How do you grip a surface that mixes flexible, charged lysines with an aromatic ring and glycines that have no side chain at all? A binder has to pay for displacing water from the charges while fitting closely over the uneven ground between them. That is the problem posed by this site on a bacterial DUF1330 domain-containing protein.

Target: MFYVISRVGTYVLGIQSGRCVVVYALNVFNFIEGQENDYKEYSVKAGKIIYGKGGRVISSGWNPIRELRGDIKRRHMIVVEFPSEQVFQEFLDEAEKDDIHRLRENSTADYIWTLYEPWDMREWVKHSK

Starting nanobody: EVQLVESGGRLVRTGGSLRLSCAASGDIEDYFGLGWFRQAPGKEREVVAEIAIDNGRTWHADFVKGRFTISRDNAKNTVYLQMNSLKPEDTAVYYCAAIGFSFIAGSLVHWGQGTQVTVSS

In silico complex, binder last:
Amino acid sequence: MFYVISRVGTYVLGIQSGRCVVVYALNVFNFIEGQENDYKEYSVKAGKIIYGKGGRVISSGWNPIRELRGDIKRRHMIVVEFPSEQVFQEFLDEAEKDDIHRLRENSTADYIWTLYEPWDMREWVKHSK
Amino acid sequence: EVQLVESGGRLVRTGGSLRLSCAASGDIEDYFGLGWFRQAPGKEREVVAEIAIDNGRTWHADFVKGRFTISRDNAKNTVYLQMNSLKPEDTAVYYCAAIGFSFIAGSLVHWGQGTQVTVSS
């Protein structure tokens, strides 16, 4: 399904002519009590880098209302969309250079951070077996 | 907070050029980007162009690519929209906007008062 975009003029024929596929970064975590200001600073600094590279926060939530299934383990969630996995990596590299990941690490616990491909559920439902 | 003051809108002929200006002041550092939006009569407001505060990266809507250019003068905190090859369908009120966190509803986008651009045949 996934294919690699190359700047040297080679690309794989597919549905889209050499275009990058967006990715979703799921962030779920808890705050370390008393350290929330570091996360605020991180959020502004990271958000500027993300926006400058074409990413955006598409959803965020906190303070779980009700445990519907499973155990509540994280109280905060943020979903960020990036234009491509490469752009996500560029964000990581710039954030490392600016040493802003430390602000996140000092202020959060139980952090899960995962990249996902888009899921076209409408097409998936149409072709289900 | 941030304050945005647009200027430069006026009547121009088809094929003409115009530059809009947006003087930004206040807590601009709390936002991710600045942009231009427009609203034609009877239509919803739509994004025209954006510029990131961090690195100056720009984005332009497809309907203006090659004709409009967003830019920023960091020393004066001023954002410009250079509009070339104007068409009657570009007639609208143009708004400057500051763009930030989407989940902060009261601060999602801060608008100026707008400036009218009218393109005649």

Nothing here was assayed: all structures and effects on binding are a model's predictions. Residues are numbered sequentially along each chain, not by an antibody scheme. Each step mutates the baseline, the best nanobody so far, in its binding loops (CDR1, CDR2 and CDR3).

Step 1. Would F32W+I104D count as affinity-maturing?

Result: Yes, predicted affinity improves, and this becomes the baseline. The starting nanobody had no reliable placement. Now W32 in CDR1 lies against target G47, K48, Y51 and V57 and hydrogen-bonds to the target's S43 backbone, something a phenylalanine ring cannot do. D104 in CDR3 makes no consistent contact, so W32 is the likelier contributor, though neither mutation is tested alone.

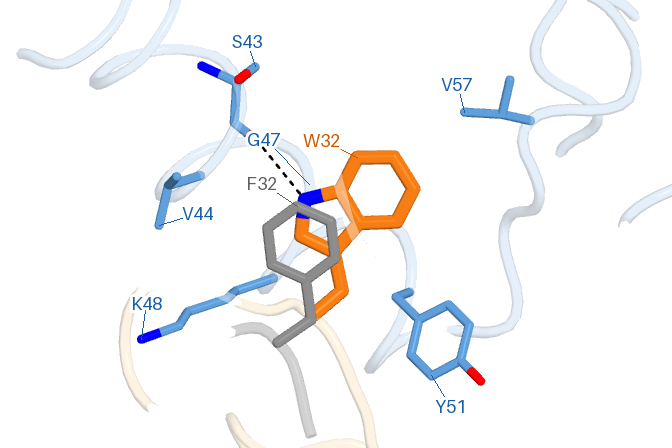
F32W beside target S43, G47, K48, Y51 and V57, with the old side chain gray, the new one orange and target residues blue. Here and below, any dashes link polar atoms that lie close in one sampled model; the text goes by what most predictions agree on, which may be fewer bonds.

Step 2. Is W32M+D54I+N55V favourable or unfavourable for binding?

Result: Strongly unfavourable, the model predicts. The nanobody no longer docks convincingly. Methionine lacks tryptophan's ring and NH donor, while valine cannot reproduce the hydrogen bond from CDR2's N55 to the target's G52 backbone. Either loss could matter.

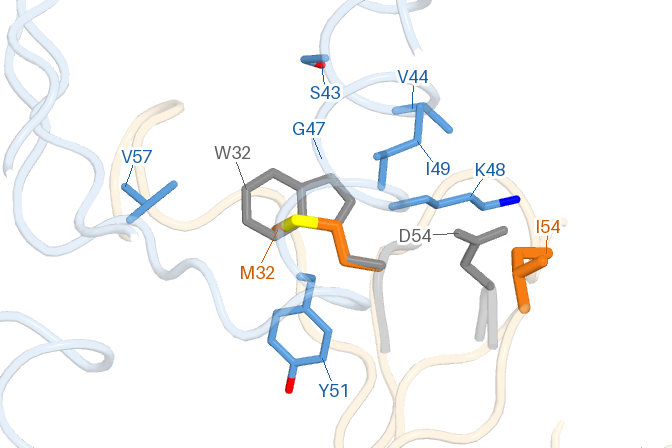
W32M and D54I, overlaid on the baseline pose, near target S43, K48 and Y51.

Step 3. Is G33R+I53Y likely to reinforce the interaction?

Result: No, it is predicted to undermine it badly. G33 and I53 only grazed target Y51 and K48, respectively. With larger side chains no clear binding mode emerges, perhaps for lack of room.

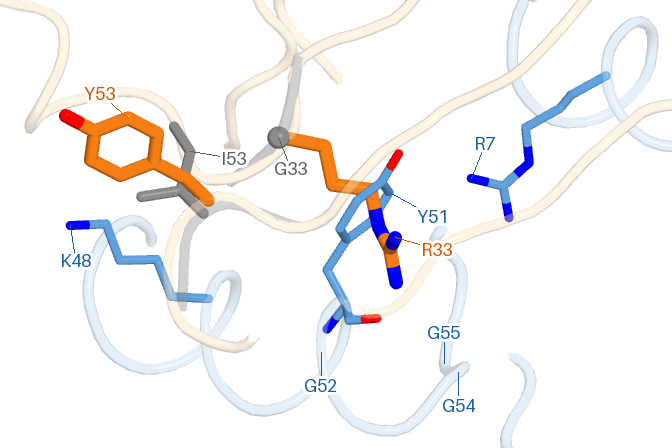
G33R and I53Y, overlaid on the baseline pose, near target K48, Y51 and G52.

Step 4. Would A52L+D54E+W59I mature affinity?

Result: No, predicted affinity erodes sharply. In CDR2, A52 and W59 both rested against target Y51. Enlarging one and shrinking the other may spoil that fit, and the model cannot place the variant reliably.

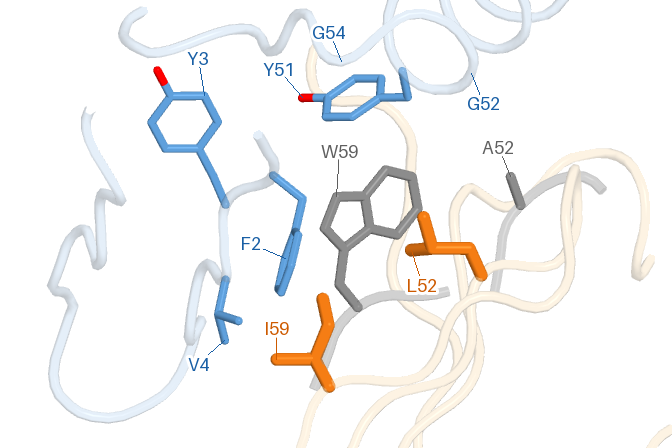
W59I and A52L with target Y51, G52 and G54.

Step 5. Is I53L+W59P+S107D favourable or unfavourable?

Result: Highly unfavourable for modelled binding. No dependable pose remains. Proline removes the ring that covered target Y51 and G54 and restricts the nanobody's backbone, making it a plausible culprit among the three.

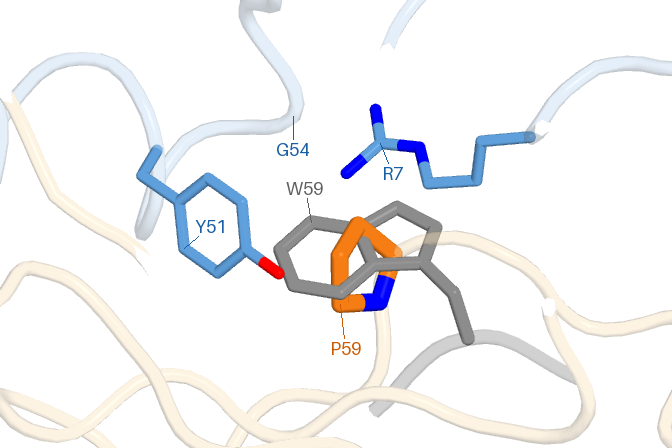
W59P, overlaid on the baseline pose, near target Y51 and G54.

Step 6. Should we expect I53V+D54E+R57Q to reinforce the interaction?

Result: Yes, the predicted gain is large, and all three CDR2 mutations join the baseline. The nanobody shifts, and its F37 leaves target Y3. V53 now sits against target K48, which isoleucine only brushed. E54, like the aspartate before it, touches that lysine and stays near the like-charged target E94. Q57 just skims target G52.

Closer packing may help, as may removing a positive charge near target K53, but these modest changes do not fully explain so large a gain.

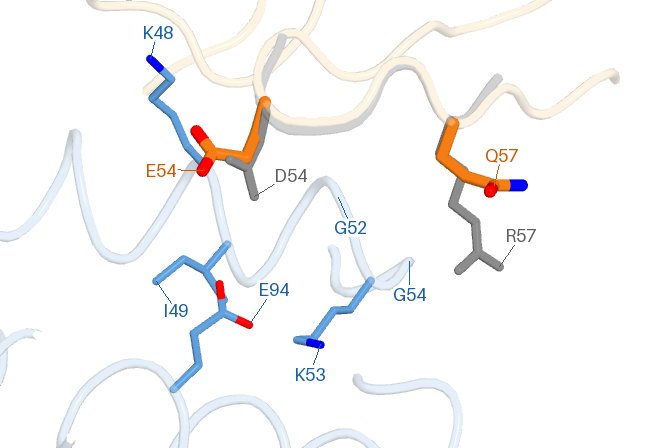
D54E and R57Q with target K48, G52, K53 and E94.

Step 7. Would E29S+W32F+A52G be an affinity-maturing change?

Result: No, computed affinity falls steeply. S29 keeps a backbone hydrogen bond to target K48 but loses glutamate's salt bridge. F32 preserves the packing without the bond to target S43. In the shifted pose, the nanobody's G52 hardly reaches target Y51, and W59 loses that ring too.

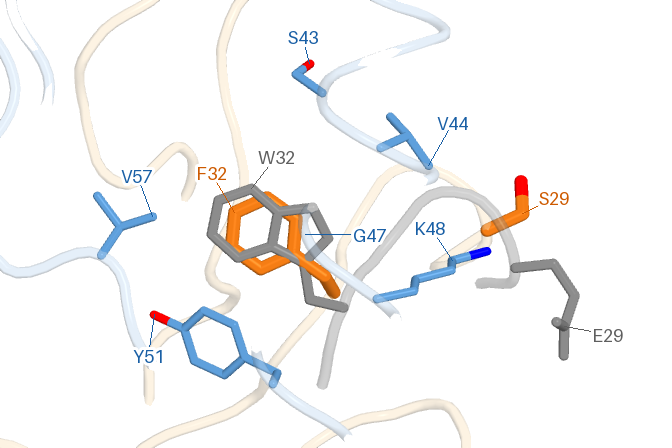
W32F and E29S with target S43, K48 and Y51.

Step 8. Does W32F+Q57G+S107V favour or disfavour binding?

Result: It is predicted to disfavour it heavily. Docking becomes uncertain. Q57 made little contact and S107 nothing lasting, which points towards the lost tryptophan, although glycine could also loosen CDR2.

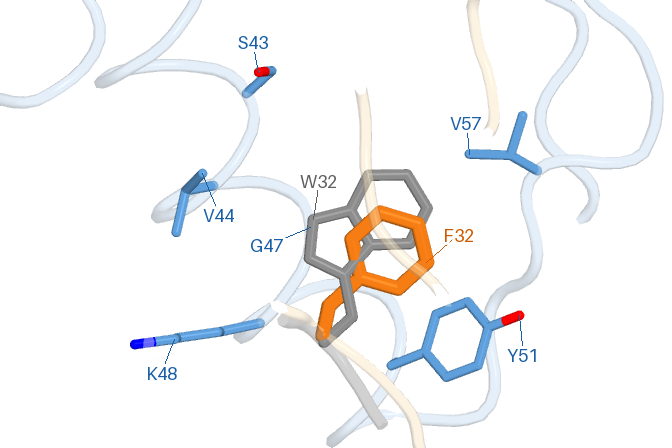
W32F with target S43, G47 and Y51.

Step 9. Is the interaction likely to be strengthened by W32F+G56D+Q57G?

Result: No, it is much weaker in the model. There is no trustworthy pose to inspect. Besides removing W32's hydrogen bond donor, the mutations move a glycine within CDR2, which might reshape the loop even though G56 had no stable target contact.

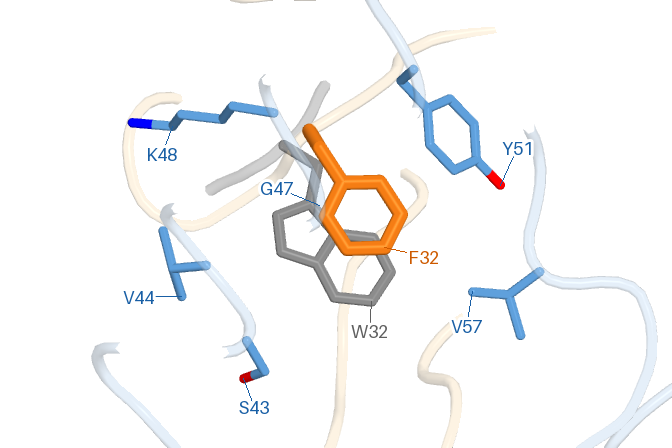
W32F with target K48, Y51 and V57.

Step 10. Would W32F+N55G+S107V count as affinity maturation?

Result: No, predicted affinity drops a long way. The hydrogen bonds to the target backbone at S43 and G52 both disappear. As the nanobody shifts, V107 meets target V57 and S60, and E54 forms a salt bridge with target K48. These new contacts apparently cannot replace the old ones.

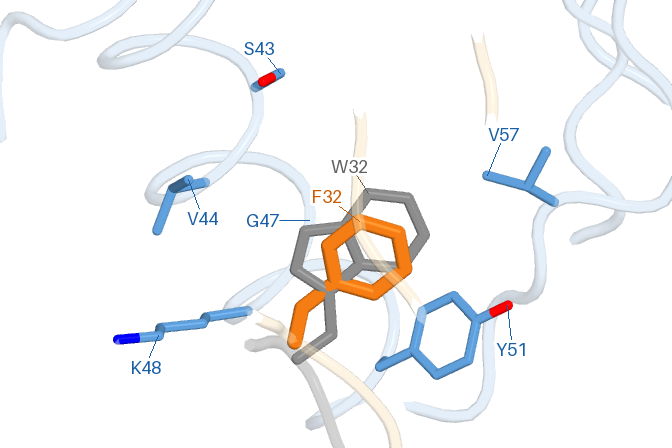
W32F with target S43, G47 and V57.

Step 11. Is Y31V+W32F+N55G favourable or unfavourable for binding?

Result: Very unfavourable, by prediction. Nanobody position 31 only brushes target K48 with either side chain. The bonds to the target backbone vanish again, and as the pose moves, target K48 trades its salt bridge with E29 for one with E54 and loses V53's packing.

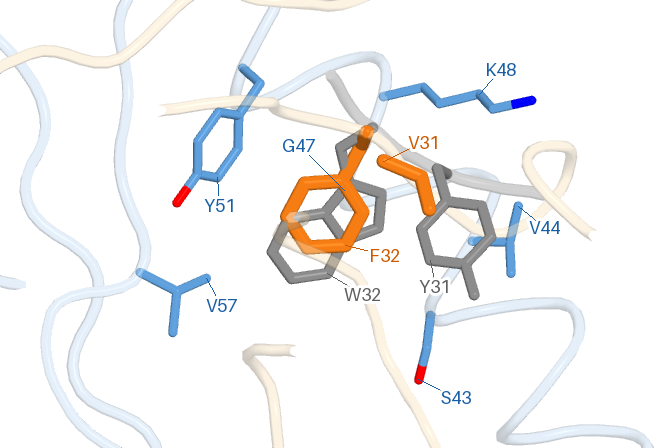
W32F and Y31V with target V44, K48 and Y51.

Step 12. Is W32F+S107V likely to reinforce binding?

Result: No, expect it to be severely undermined. The model finds no convincing placement. With CDR2 untouched and S107 making no regular contact, this strengthens the case for tryptophan, though a cost from valine cannot be excluded.

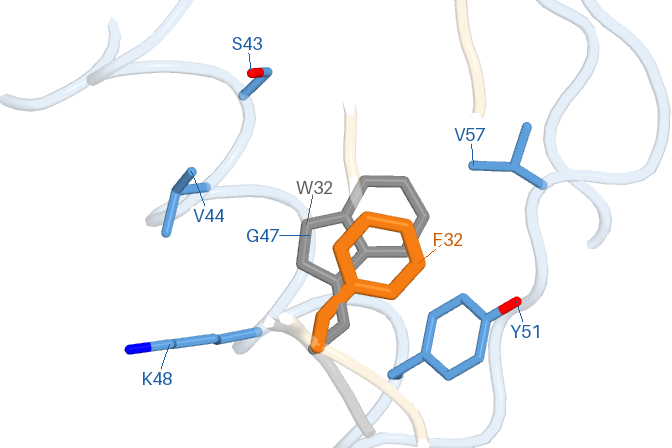
W32F with target S43, K48 and Y51.

Step 13. Would Y31D+W32F+G33R mature affinity?

Result: No, modelled affinity is greatly eroded. Rewriting this stretch of CDR1 leaves the pose unresolved. W32's donor is gone and, as in step 3, arginine may crowd a spot where glycine lay close to target Y51.

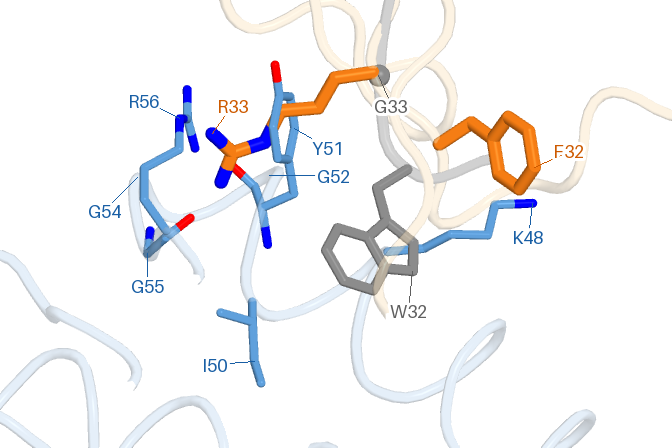
G33R and W32F, overlaid on the baseline pose, near target K48, Y51 and R56.

Step 14. Does W32F+N55G+F103L favour or disfavour binding?

Result: It disfavours predicted binding, though less severely than the earlier losses. The bonds to target S43 and G52 are again missing. In CDR3, L103 keeps target K40 and gains E36, but gives up the aromatic F31 and Y39 that phenylalanine touched. New salt bridges in the shifted pose, D30 to target K40 and E54 to target K48, may soften the loss, although the latter also appeared in steps 10 and 11.

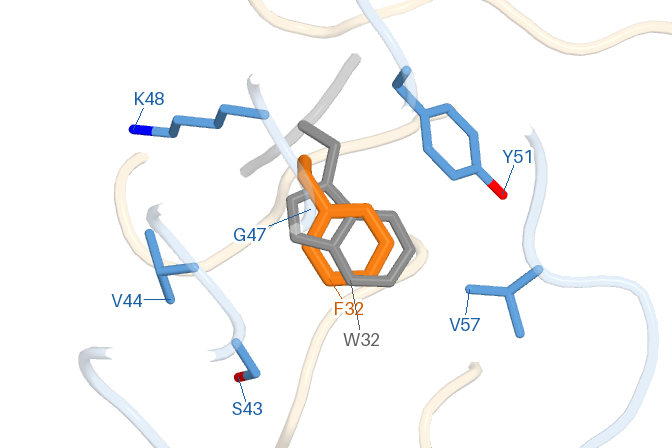
W32F with target S43, G47, K48 and V57.

Step 15. Should D30L+E50D+A52L reinforce the interaction?

Result: No, the model predicts a major weakening. E50 hydrogen-bonded to target Y51 and formed a salt bridge with target R56. Aspartate keeps the charge but may fall short, and leucine may crowd the tyrosine. Without a settled pose, both remain guesses.

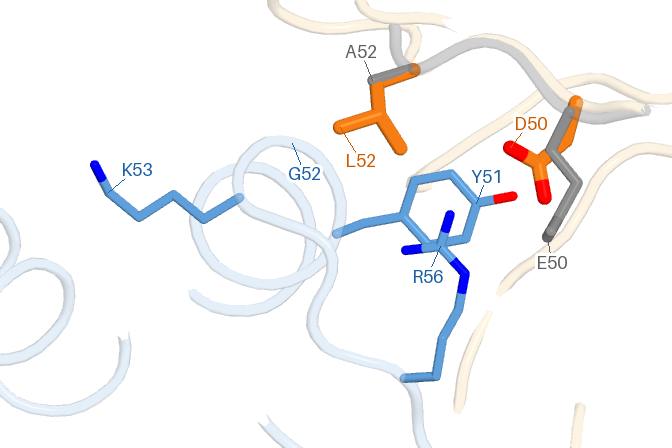
E50D and A52L, overlaid on the baseline pose, near target Y51 and R56.

Step 16. Would A52G+G56D+F103L be considered affinity-maturing?

Result: No, computed affinity is far lower. The pose shifts, the nanobody's G52 scarcely meets target Y51, and E50 loses its hold on that tyrosine. L103 retains only target K40, while D56 finds no steady partner. W32 gains packing, so it seems unable to carry the interface alone.

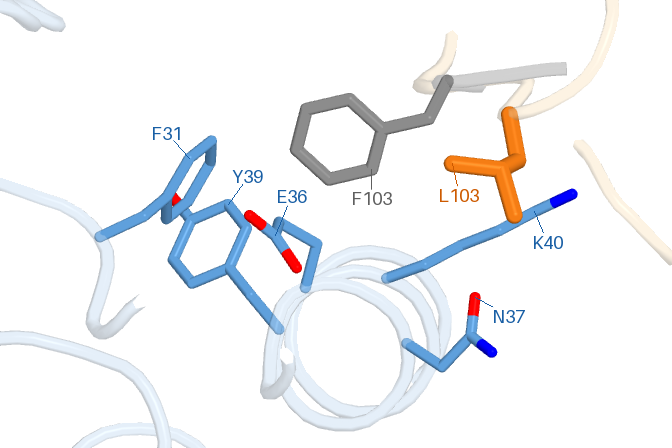
F103L with target F31, Y39 and K40.

Step 17. Is E29S+W32F+Q57G favourable or unfavourable?

Result: Markedly unfavourable for predicted binding, by a wide margin. No clear docking survives, plausibly because CDR1 gives up both the charge that paired with target K48 and the donor for target S43.

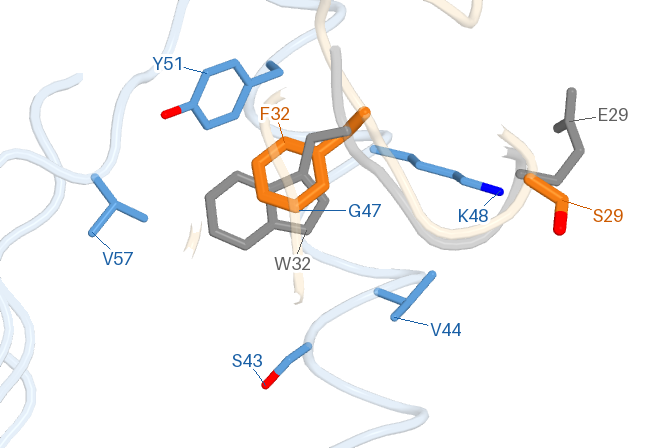
W32F and E29S with target S43, G47 and K48.

The best design is the baseline from step 6, carrying F32W+I53V+D54E+R57Q+I104D. It is predicted to bind far better than the start, with moderate confidence in the modelled interface.

Final nanobody: EVQLVESGGRLVRTGGSLRLSCAASGDIEDYWGLGWFRQAPGKEREVVAEIAVENGQTWHADFVKGRFTISRDNAKNTVYLQMNSLKPEDTAVYYCAAIGFSFDAGSLVHWGQGTQVTVSS

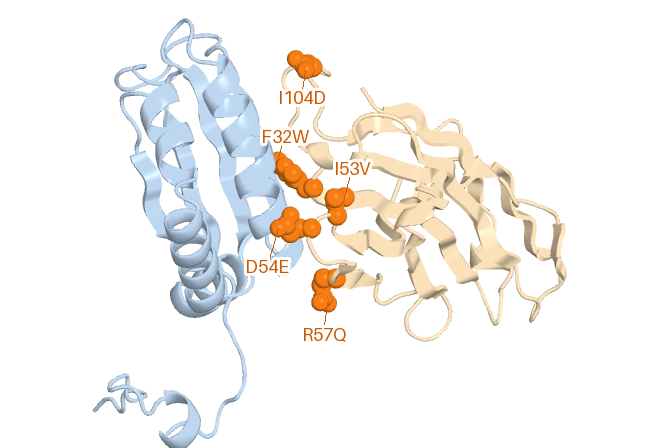
The final complex, with the target pale blue, the nanobody pale orange and side chains that differ from the start as orange spheres.

So what does this target want? Since mutations always came in groups, the lessons for single positions are inferences. The predictions favour tryptophan at nanobody position 32, covering target G47 and its neighbours while bonding to the S43 backbone, and asparagine at 55 for the backbone of target G52. Around target Y51 they favour a small A52, a broad W59, a hydrophobic I99 and an E50 long enough to engage target R56 as well.

The target's lysines suit both acids and packing partners. Target K48 pairs with E29 and rests against V53 and E54, while target K40 pairs with D104 in the final model. An aromatic F103 covers target F31 and Y39, and L108 meets target V57.

The predictions argue against replacing W32, shortening E50, making A52 larger or smaller, adding bulk at G33, or removing the rings of W59 and F103. They also warn against trading hydrogen bonds to the target's backbone for new salt bridges elsewhere.